Scientist: The target, a two-component response regulator, has this sequence: MAEKPYILIIEDDPYILKMYELKLGMEGYEVKTAINGKIGVDKVSERKPDLILLDILMPEMDGFEVLEHLKGDPDTKNLPVLVLSNLGQEDHINKAMSFGVQGFIVKSQYTPSQVVDAIKGVIKKK

The starting binder is a nanobody, numbered sequentially along its chain: QVQLQESGGGLVQAGGSLRLSCAASGSGYVTDTMGWYRQAPGKEREFVAGISSSRRTNYADSVKGRFTISRDNDTVYLQMNSLKPEDTAVYYCAAFFSKPSSPGYLRLYWGQGTQVTVSS

Co-folded model of the target and the binder:
Amino acid sequence: MAEKPYILIIEDDPYILKMYELKLGMEGYEVKTAINGKIGVDKVSERKPDLILLDILMPEMDGFEVLEHLKGDPDTKNLPVLVLSNLGQEDHINKAMSFGVQGFIVKSQYTPSQVVDAIKGVIKKK
Amino acid sequence: QVQLQESGGGLVQAGGSLRLSCAASGSGYVTDTMGWYRQAPGKEREFVAGISSSRRTNYADSVKGRFTISRDNDTVYLQMNSLKPEDTAVYYCAAFFSKPSSPGYLRLYWGQGTQVTVSS
């Protein structure tokens, strides 16, 4: 029996977190959530996810600061990250390239179901 | 299918120059930000330079002033001047691709790499 893929969602909006937790759980994934970047980094250290779904715009520790922490640690630097951002600005996309993220989604252009479909296309099905 | 094909690597003396090229293609895909990474033997892959579709650039500190990234549509170039033995690595092209139907969803793809060797 194959293990469920483990997805960590790092997002400061609790309603968005709950919605993705429910939708991805229904797709057969094990989902953990983090309401801020600090909790997100701590949860990665506890157990390595198969995919990190990371919102950029967060208070205190934003998503790029989370990426700096993850890239600075050999144990976590290669973990796949799918970035979600309201900001489709070229400098944010260029910065995401510099961290080698798996993908970048402009949230304002996608429904939650479309984001779930993108996740299914990135994460391995086993 | 998305493809990234690097060329222009080789052997060069310290202080010399090389120009890398990477052609991006993919039926039904549009190329966005493109860039270069490198991986020296026994080291982790590291970012070198990136360039957006509007040609805004970003460089790793270790190459600023020596390397210049540029692009022509879906082909990205890396002009490497004042090369040092420390620049010896496999250089990988990287690019974000999207589909016209999903322009806000960019996925990162990698080339197979081209060897650059800088001798003392």

Where do they meet?

Colleague: All the structures and outcomes here are computed predictions, plausible but unconfirmed by measurement. The binder's CDR1 and CDR2 meet the target helix bearing E90, I93, N94 and M97, while framework Y37 hydrogen-bonds to the backbone near its end. CDR3 pairs with the target's backbone from Q102 to V106 and reaches its Y110 and A118.

Scientist: Do G35W, S52N and R56H together push affinity up or down?

Colleague: Far down, in the prediction, with no reliable pose. The binder's G35 in CDR1 grazes the target's M97, and in CDR2, S52 hydrogen-bonds to the target's E90 and R56 to N94. Tryptophan may crowd the helix, or the polar contacts may suffer; this design cannot separate the causes.

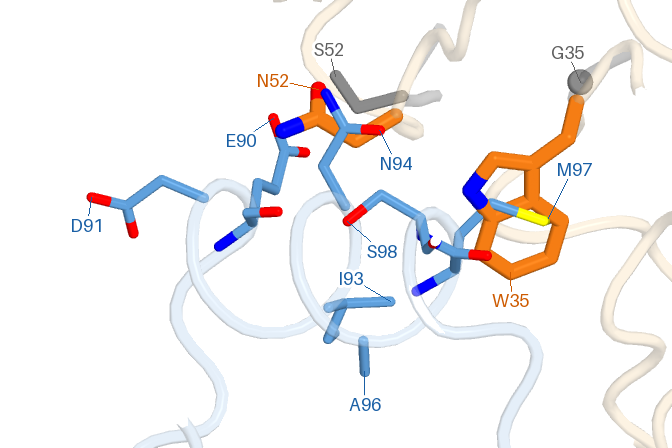
G35W and S52N laid onto the earlier pose near target E90, N94 and M97, with old side chains gray, new ones orange and target residues blue. Throughout, dashed lines are the polar contacts of just the one model drawn; the text counts only contacts that most of the models share.

Scientist: Could Y105D boost the binder's affinity?

Colleague: No, it is predicted to reduce binding sharply. In CDR3, Y105 rests against the target's I105, Y110 and A118, whereas the aspartate design finds no convincing placement. A short, charged side chain presumably suits that largely nonpolar patch poorly.

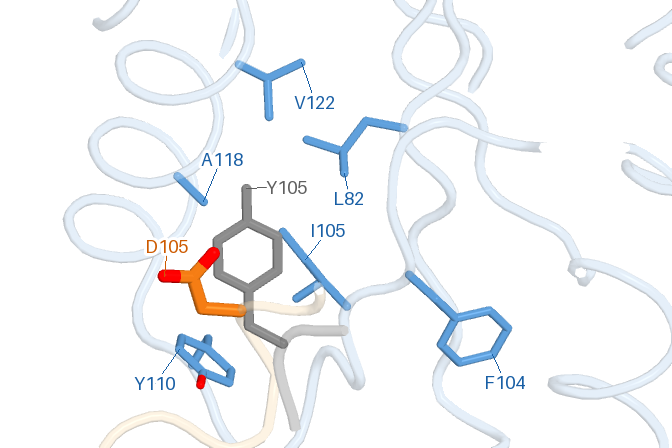
Y105D laid onto the earlier pose, with target I105, Y110 and A118.

Scientist: If the running best acquires G104M, which way does binding move?

Colleague: Steeply downward, as modelled. The binder's G104 in CDR3 uses its backbone to hydrogen-bond with the target's V106 and Q109. With methionine, the pose changes and the residue lies against the target's S108 instead. The original pairing may leave no room for a long side chain.

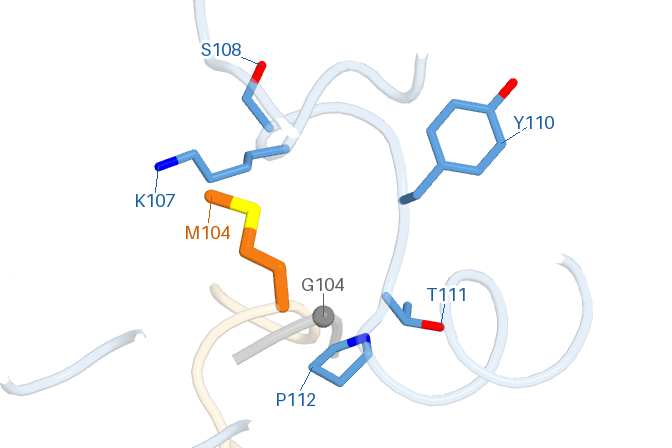
G104M with the old binder laid onto the new pose, near target S108 and Y110.

Scientist: Is a design with V30T and S53P expected to keep, gain or lose binding?

Colleague: It is expected to gain, and becomes the running best. Binder position 30 in CDR1 has no consistent target contact, and 53 in CDR2 only brushes the target's E90, before and after. The binder's S54 gains a backbone hydrogen bond to E90, although its F96 and L108 lose some packing. Proline might steady CDR2, but neither substitution is tested alone.

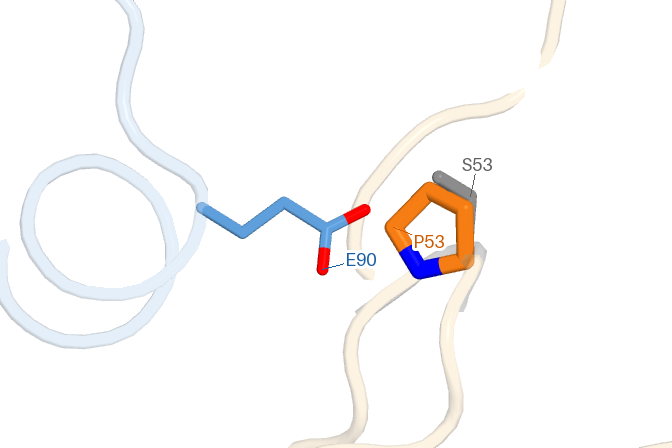
S53P beside target E90.

Scientist: What's the binding verdict on D32S with F96R?

Colleague: Unfavorable: much weaker predicted binding, and no dependable pose. The binder's D32 in CDR1 hardly reaches the target's I93, but F96 in CDR3 nestles against I93, M97 and V101. Placing a charge among those nonpolar residues is the likelier problem, though serine may contribute.

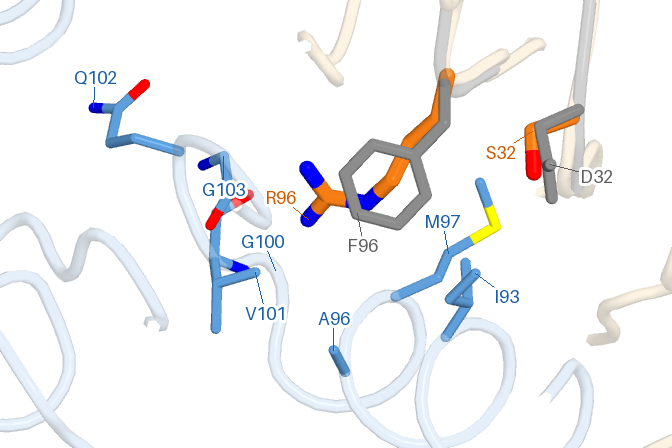
F96R and D32S laid onto the earlier pose, near target I93, M97 and V101.

Scientist: Would A94Y disrupt binding?

Colleague: Yes, the predicted disruption is severe. The binder's A94, at the base of CDR3, just grazes the target's M97, and with tyrosine no credible complex emerges. A light contact need not mean spare room, and the ring probably doesn't fit.

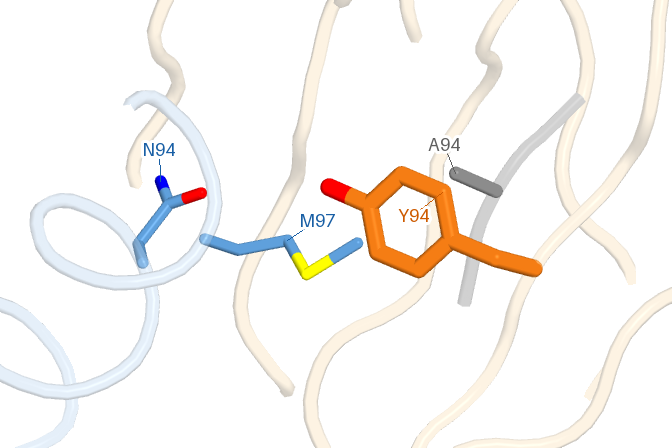
A94Y near target N94 and M97.

Scientist: Do T30I, P53R and P100I move affinity up or down?

Colleague: Up, by prediction, so all three carry forward. Binder positions 30 and 100, the latter in CDR3, still make no lasting target contact, and 53 still only skims the target's E90. Elsewhere, the binder's F96 gains packing on the target's A96, and L108 on M97 and V101, while S102 loses a hydrogen bond to Y110. The benefit may be indirect, through loop shape.

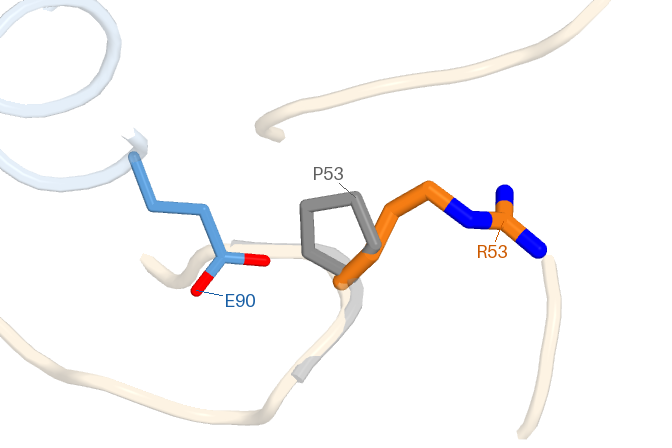
P53R beside target E90.

Scientist: Could Y105D strengthen binding in this new background?

Colleague: No, it is again predicted to weaken binding greatly, leaving no trustworthy pose. Here the tyrosine contacts the target's L82 as well as I105, Y110 and A118. Aspartate would give up that nonpolar packing and probably pay to shed its surrounding water.

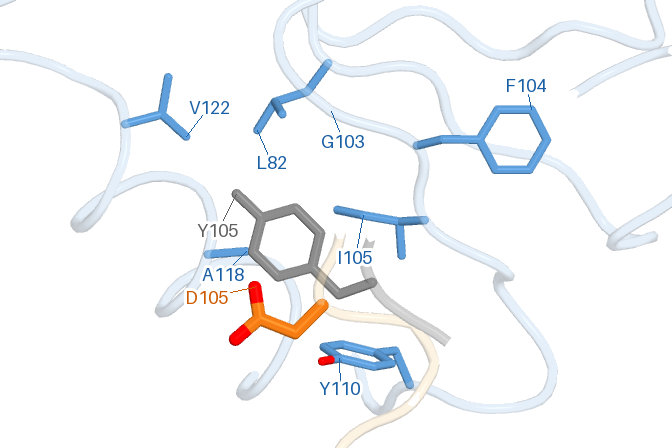
Y105D laid onto the earlier pose, with target L82, I105, Y110 and A118.

Scientist: Suppose the running best takes R53P. Where does binding go?

Colleague: Essentially nowhere, as computed, so R53 stays. Either residue makes only glancing contact with the target's E90, and the binder's L108 loses its packing on the target's V101 at no evident cost. This suggests the earlier gain owes more to the binder's I30, I100 or both than to arginine.

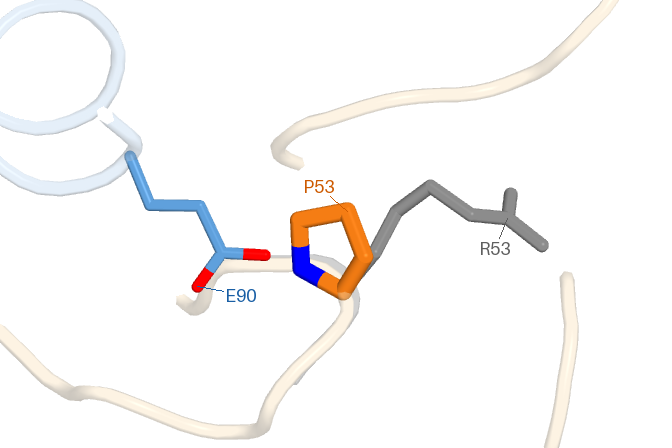
R53P beside target E90.

Scientist: Should the S52W design keep, gain or lose binding?

Colleague: It is expected to lose a great deal. The binder's small S52 sits against the target's E90, and with tryptophan the complex has no clear arrangement. I infer that CDR2 lies too close to the helix here for such bulk.

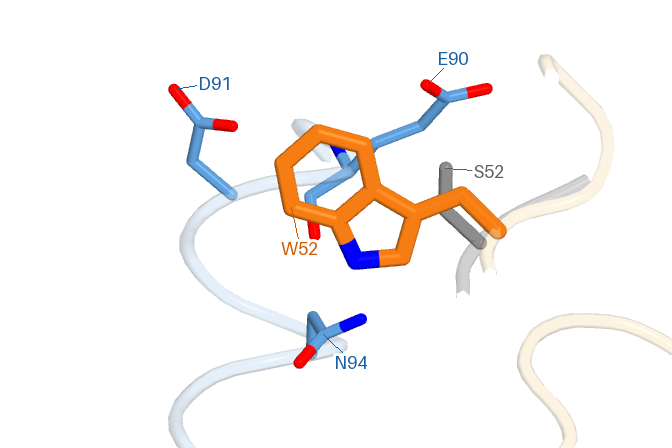
S52W near target E90, D91 and N94.

Scientist: What's the verdict on D32N?

Colleague: Favorable: stronger predicted binding, making this the running best. Where aspartate scarcely meets the target's I93, asparagine settles against it. The two are similar in size, so removing the charge plausibly lets CDR1 approach that nonpolar side chain more comfortably.

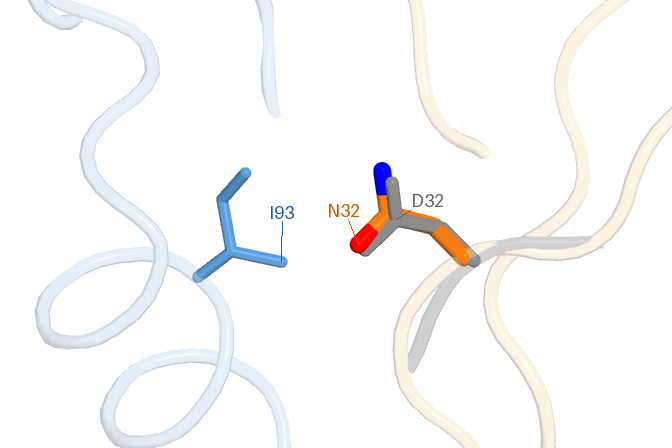
D32N beside target I93.

Scientist: Would M34S with G35L disrupt binding?

Colleague: Yes, heavily, according to the prediction, and the pose becomes uncertain. Both original CDR1 residues touch the target's M97 only lightly. Position 34 usually faces a nanobody's core, so serine could loosen the fold, while leucine could crowd the interface. Either or both may be responsible.

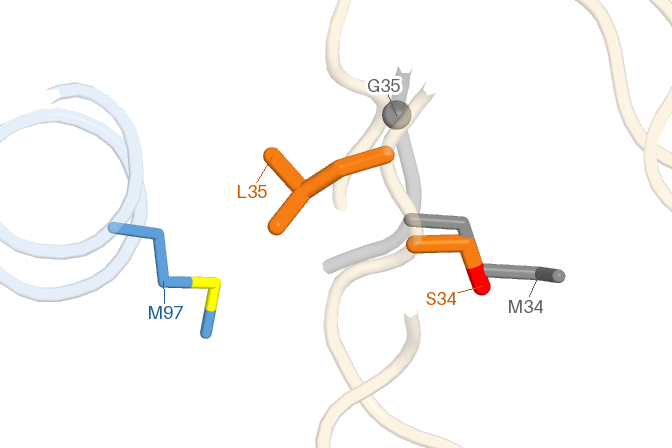
G35L and M34S near target M97.

Scientist: Does Y105L push affinity up or down?

Colleague: Up, as modelled, and leucine joins the running best. It keeps tyrosine's contacts with the target's I105, Y110 and A118. Nearby, the binder's S102 gains packing on Y110, R107 reaches the target's V122, and G104 switches a backbone hydrogen bond from Q109 to Y110, though F96 loses the target's A96. A smaller nonpolar side chain may let CDR3 seat better.

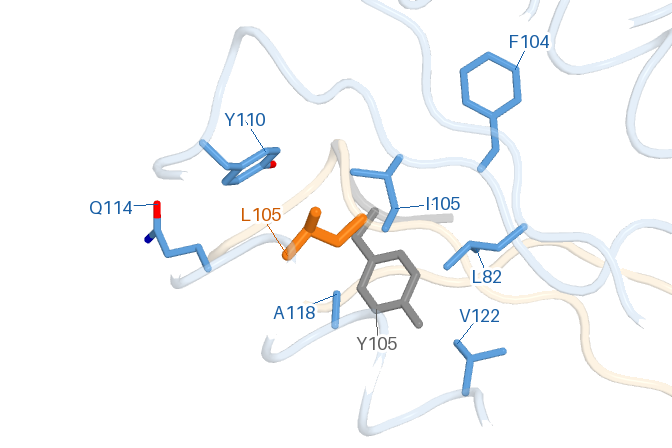
Y105L among target I105, Y110, A118 and V122.

Scientist: Could S54P with G104S boost binding?

Colleague: No, the pair is predicted to reduce it a lot. The binder's S104 keeps glycine's backbone bonds, adding packing on the target's V106 and Y110 and a hydrogen bond to Q109. But proline, having neither a hydroxyl nor a backbone NH, loses both of S54's hydrogen bonds to the target's E90. The binder's S52 and T33 also lose theirs to E90 and N94. That points toward proline without clearing serine.

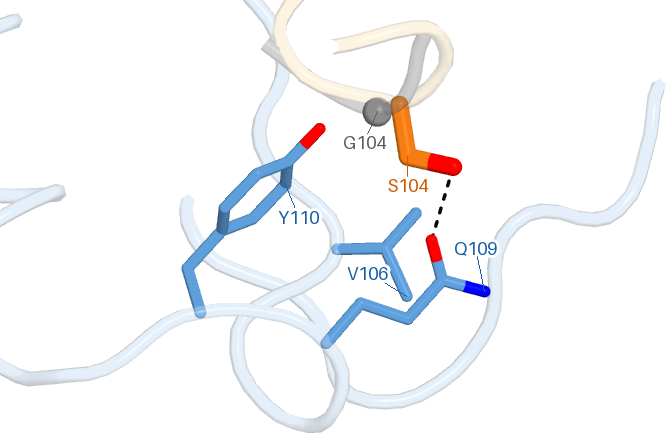
G104S with target V106, Q109 and Y110.

Scientist: If the running best acquires S54N, which direction does binding take?

Colleague: It is expected to stay flat, and S54 is retained. Asparagine preserves both hydrogen bonds to the target's E90 and adds packing there, as does the binder's R56. Donating those bonds seems to matter more than extra contact.

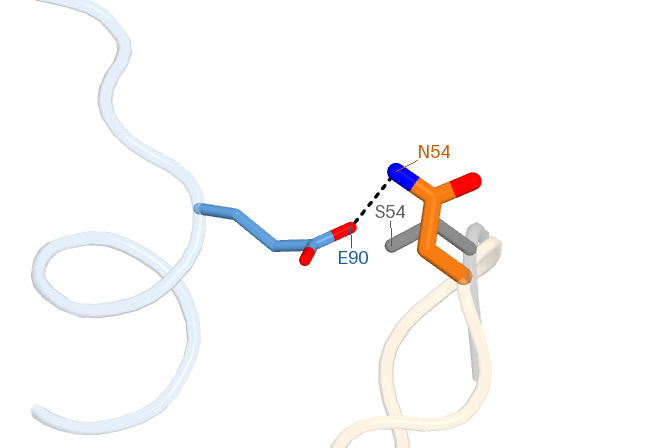
S54N beside target E90.

Scientist: Is a design with F96L and L105F expected to keep, gain or lose binding?

Colleague: It is predicted to lose binding. The binder's F96 covers the target's I93, M97, V101 and G103, whereas leucine holds only M97. F105 keeps its predecessor's partners and adds the target's V122 and a backbone hydrogen bond to Y110, while the binder's S102 loses its packing on Y110. Reduced coverage at 96 is a plausible cause, but the ring at 105 may share the blame.

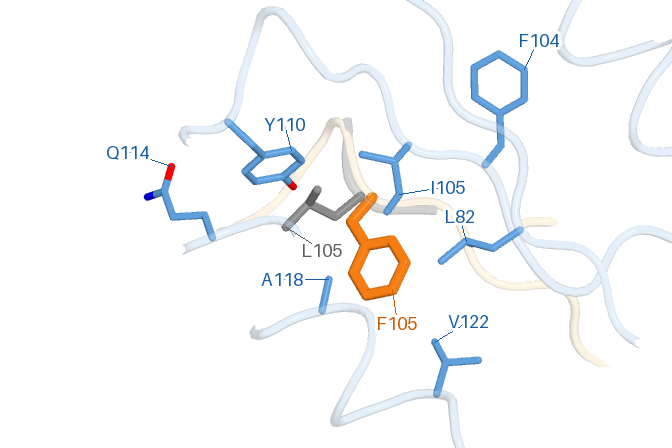
L105F among target I105, Y110, A118 and V122.

Scientist: What's the binding verdict on G35L, F96G and L105E?

Colleague: Unfavorable: far weaker predicted binding. The binder's L35 does lie against the target's M97 and S98, but G96 keeps only a faint touch on M97. E105 still meets the target's Y110 and A118 but loses I105, and the binder's L106 loses its packing on the target's F104. Stripping nonpolar contact from two CDR3 positions probably outweighs anything gained.

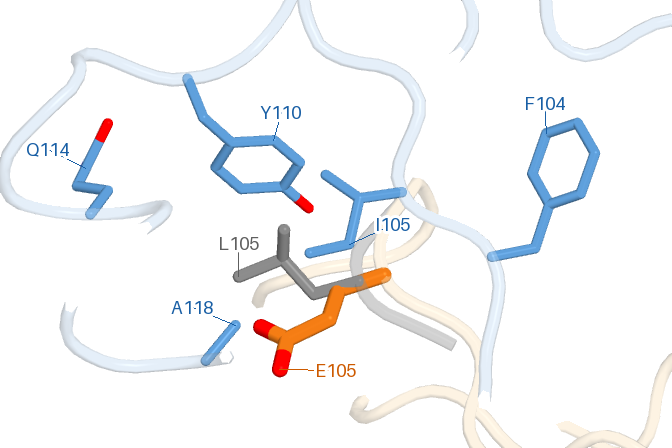
L105E near target I105, Y110 and A118.

Scientist: Which design is best overall?

Colleague: The one carrying V30I, D32N, S53R, P100I and Y105L relative to the start. It is predicted to bind far better, with a confidently modelled interface.

Its sequence is: QVQLQESGGGLVQAGGSLRLSCAASGSGYITNTMGWYRQAPGKEREFVAGISRSRRTNYADSVKGRFTISRDNDTVYLQMNSLKPEDTAVYYCAAFFSKISSPGLLRLYWGQGTQVTVSS

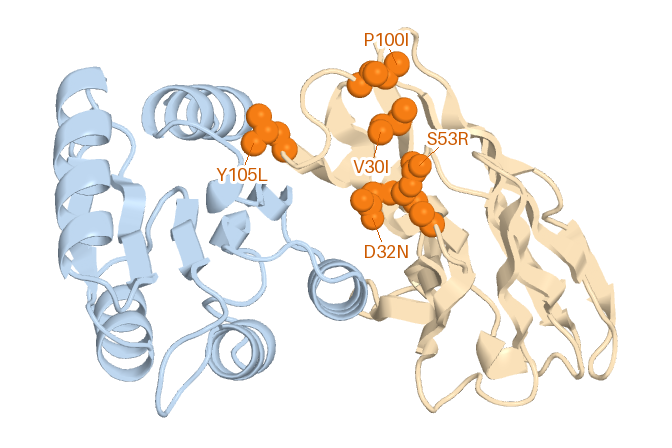
The whole final complex, with the target pale blue, the binder pale orange and side chains that differ from the start as orange spheres.

Scientist: So what does this target want from a binder?

Colleague: The predictions favor nonpolar CDR3 side chains on two patches: phenylalanine at binder position 96 against the target's I93, M97 and V101, and leucine at 105 against its I105, Y110 and A118. Between them, the binder's G104, L106 and L108 pair backbone to backbone with the target's V106, F104 and Q102. Along the helix, the predictions favor neutral asparagine at binder position 32 and small hydrogen-bond donors at 52 and 54 facing the target's E90. The framework's Y37 hydrogen bonds and the salt bridge from its E44 to the target's K77 are present at start and finish, but their worth is untested.

The predictions argue against aspartate at binder position 105 and bulk at 52, 94 or 104. Enlarging 35, shrinking or charging 96, and proline at 54 also look risky, though those appear only alongside other substitutions.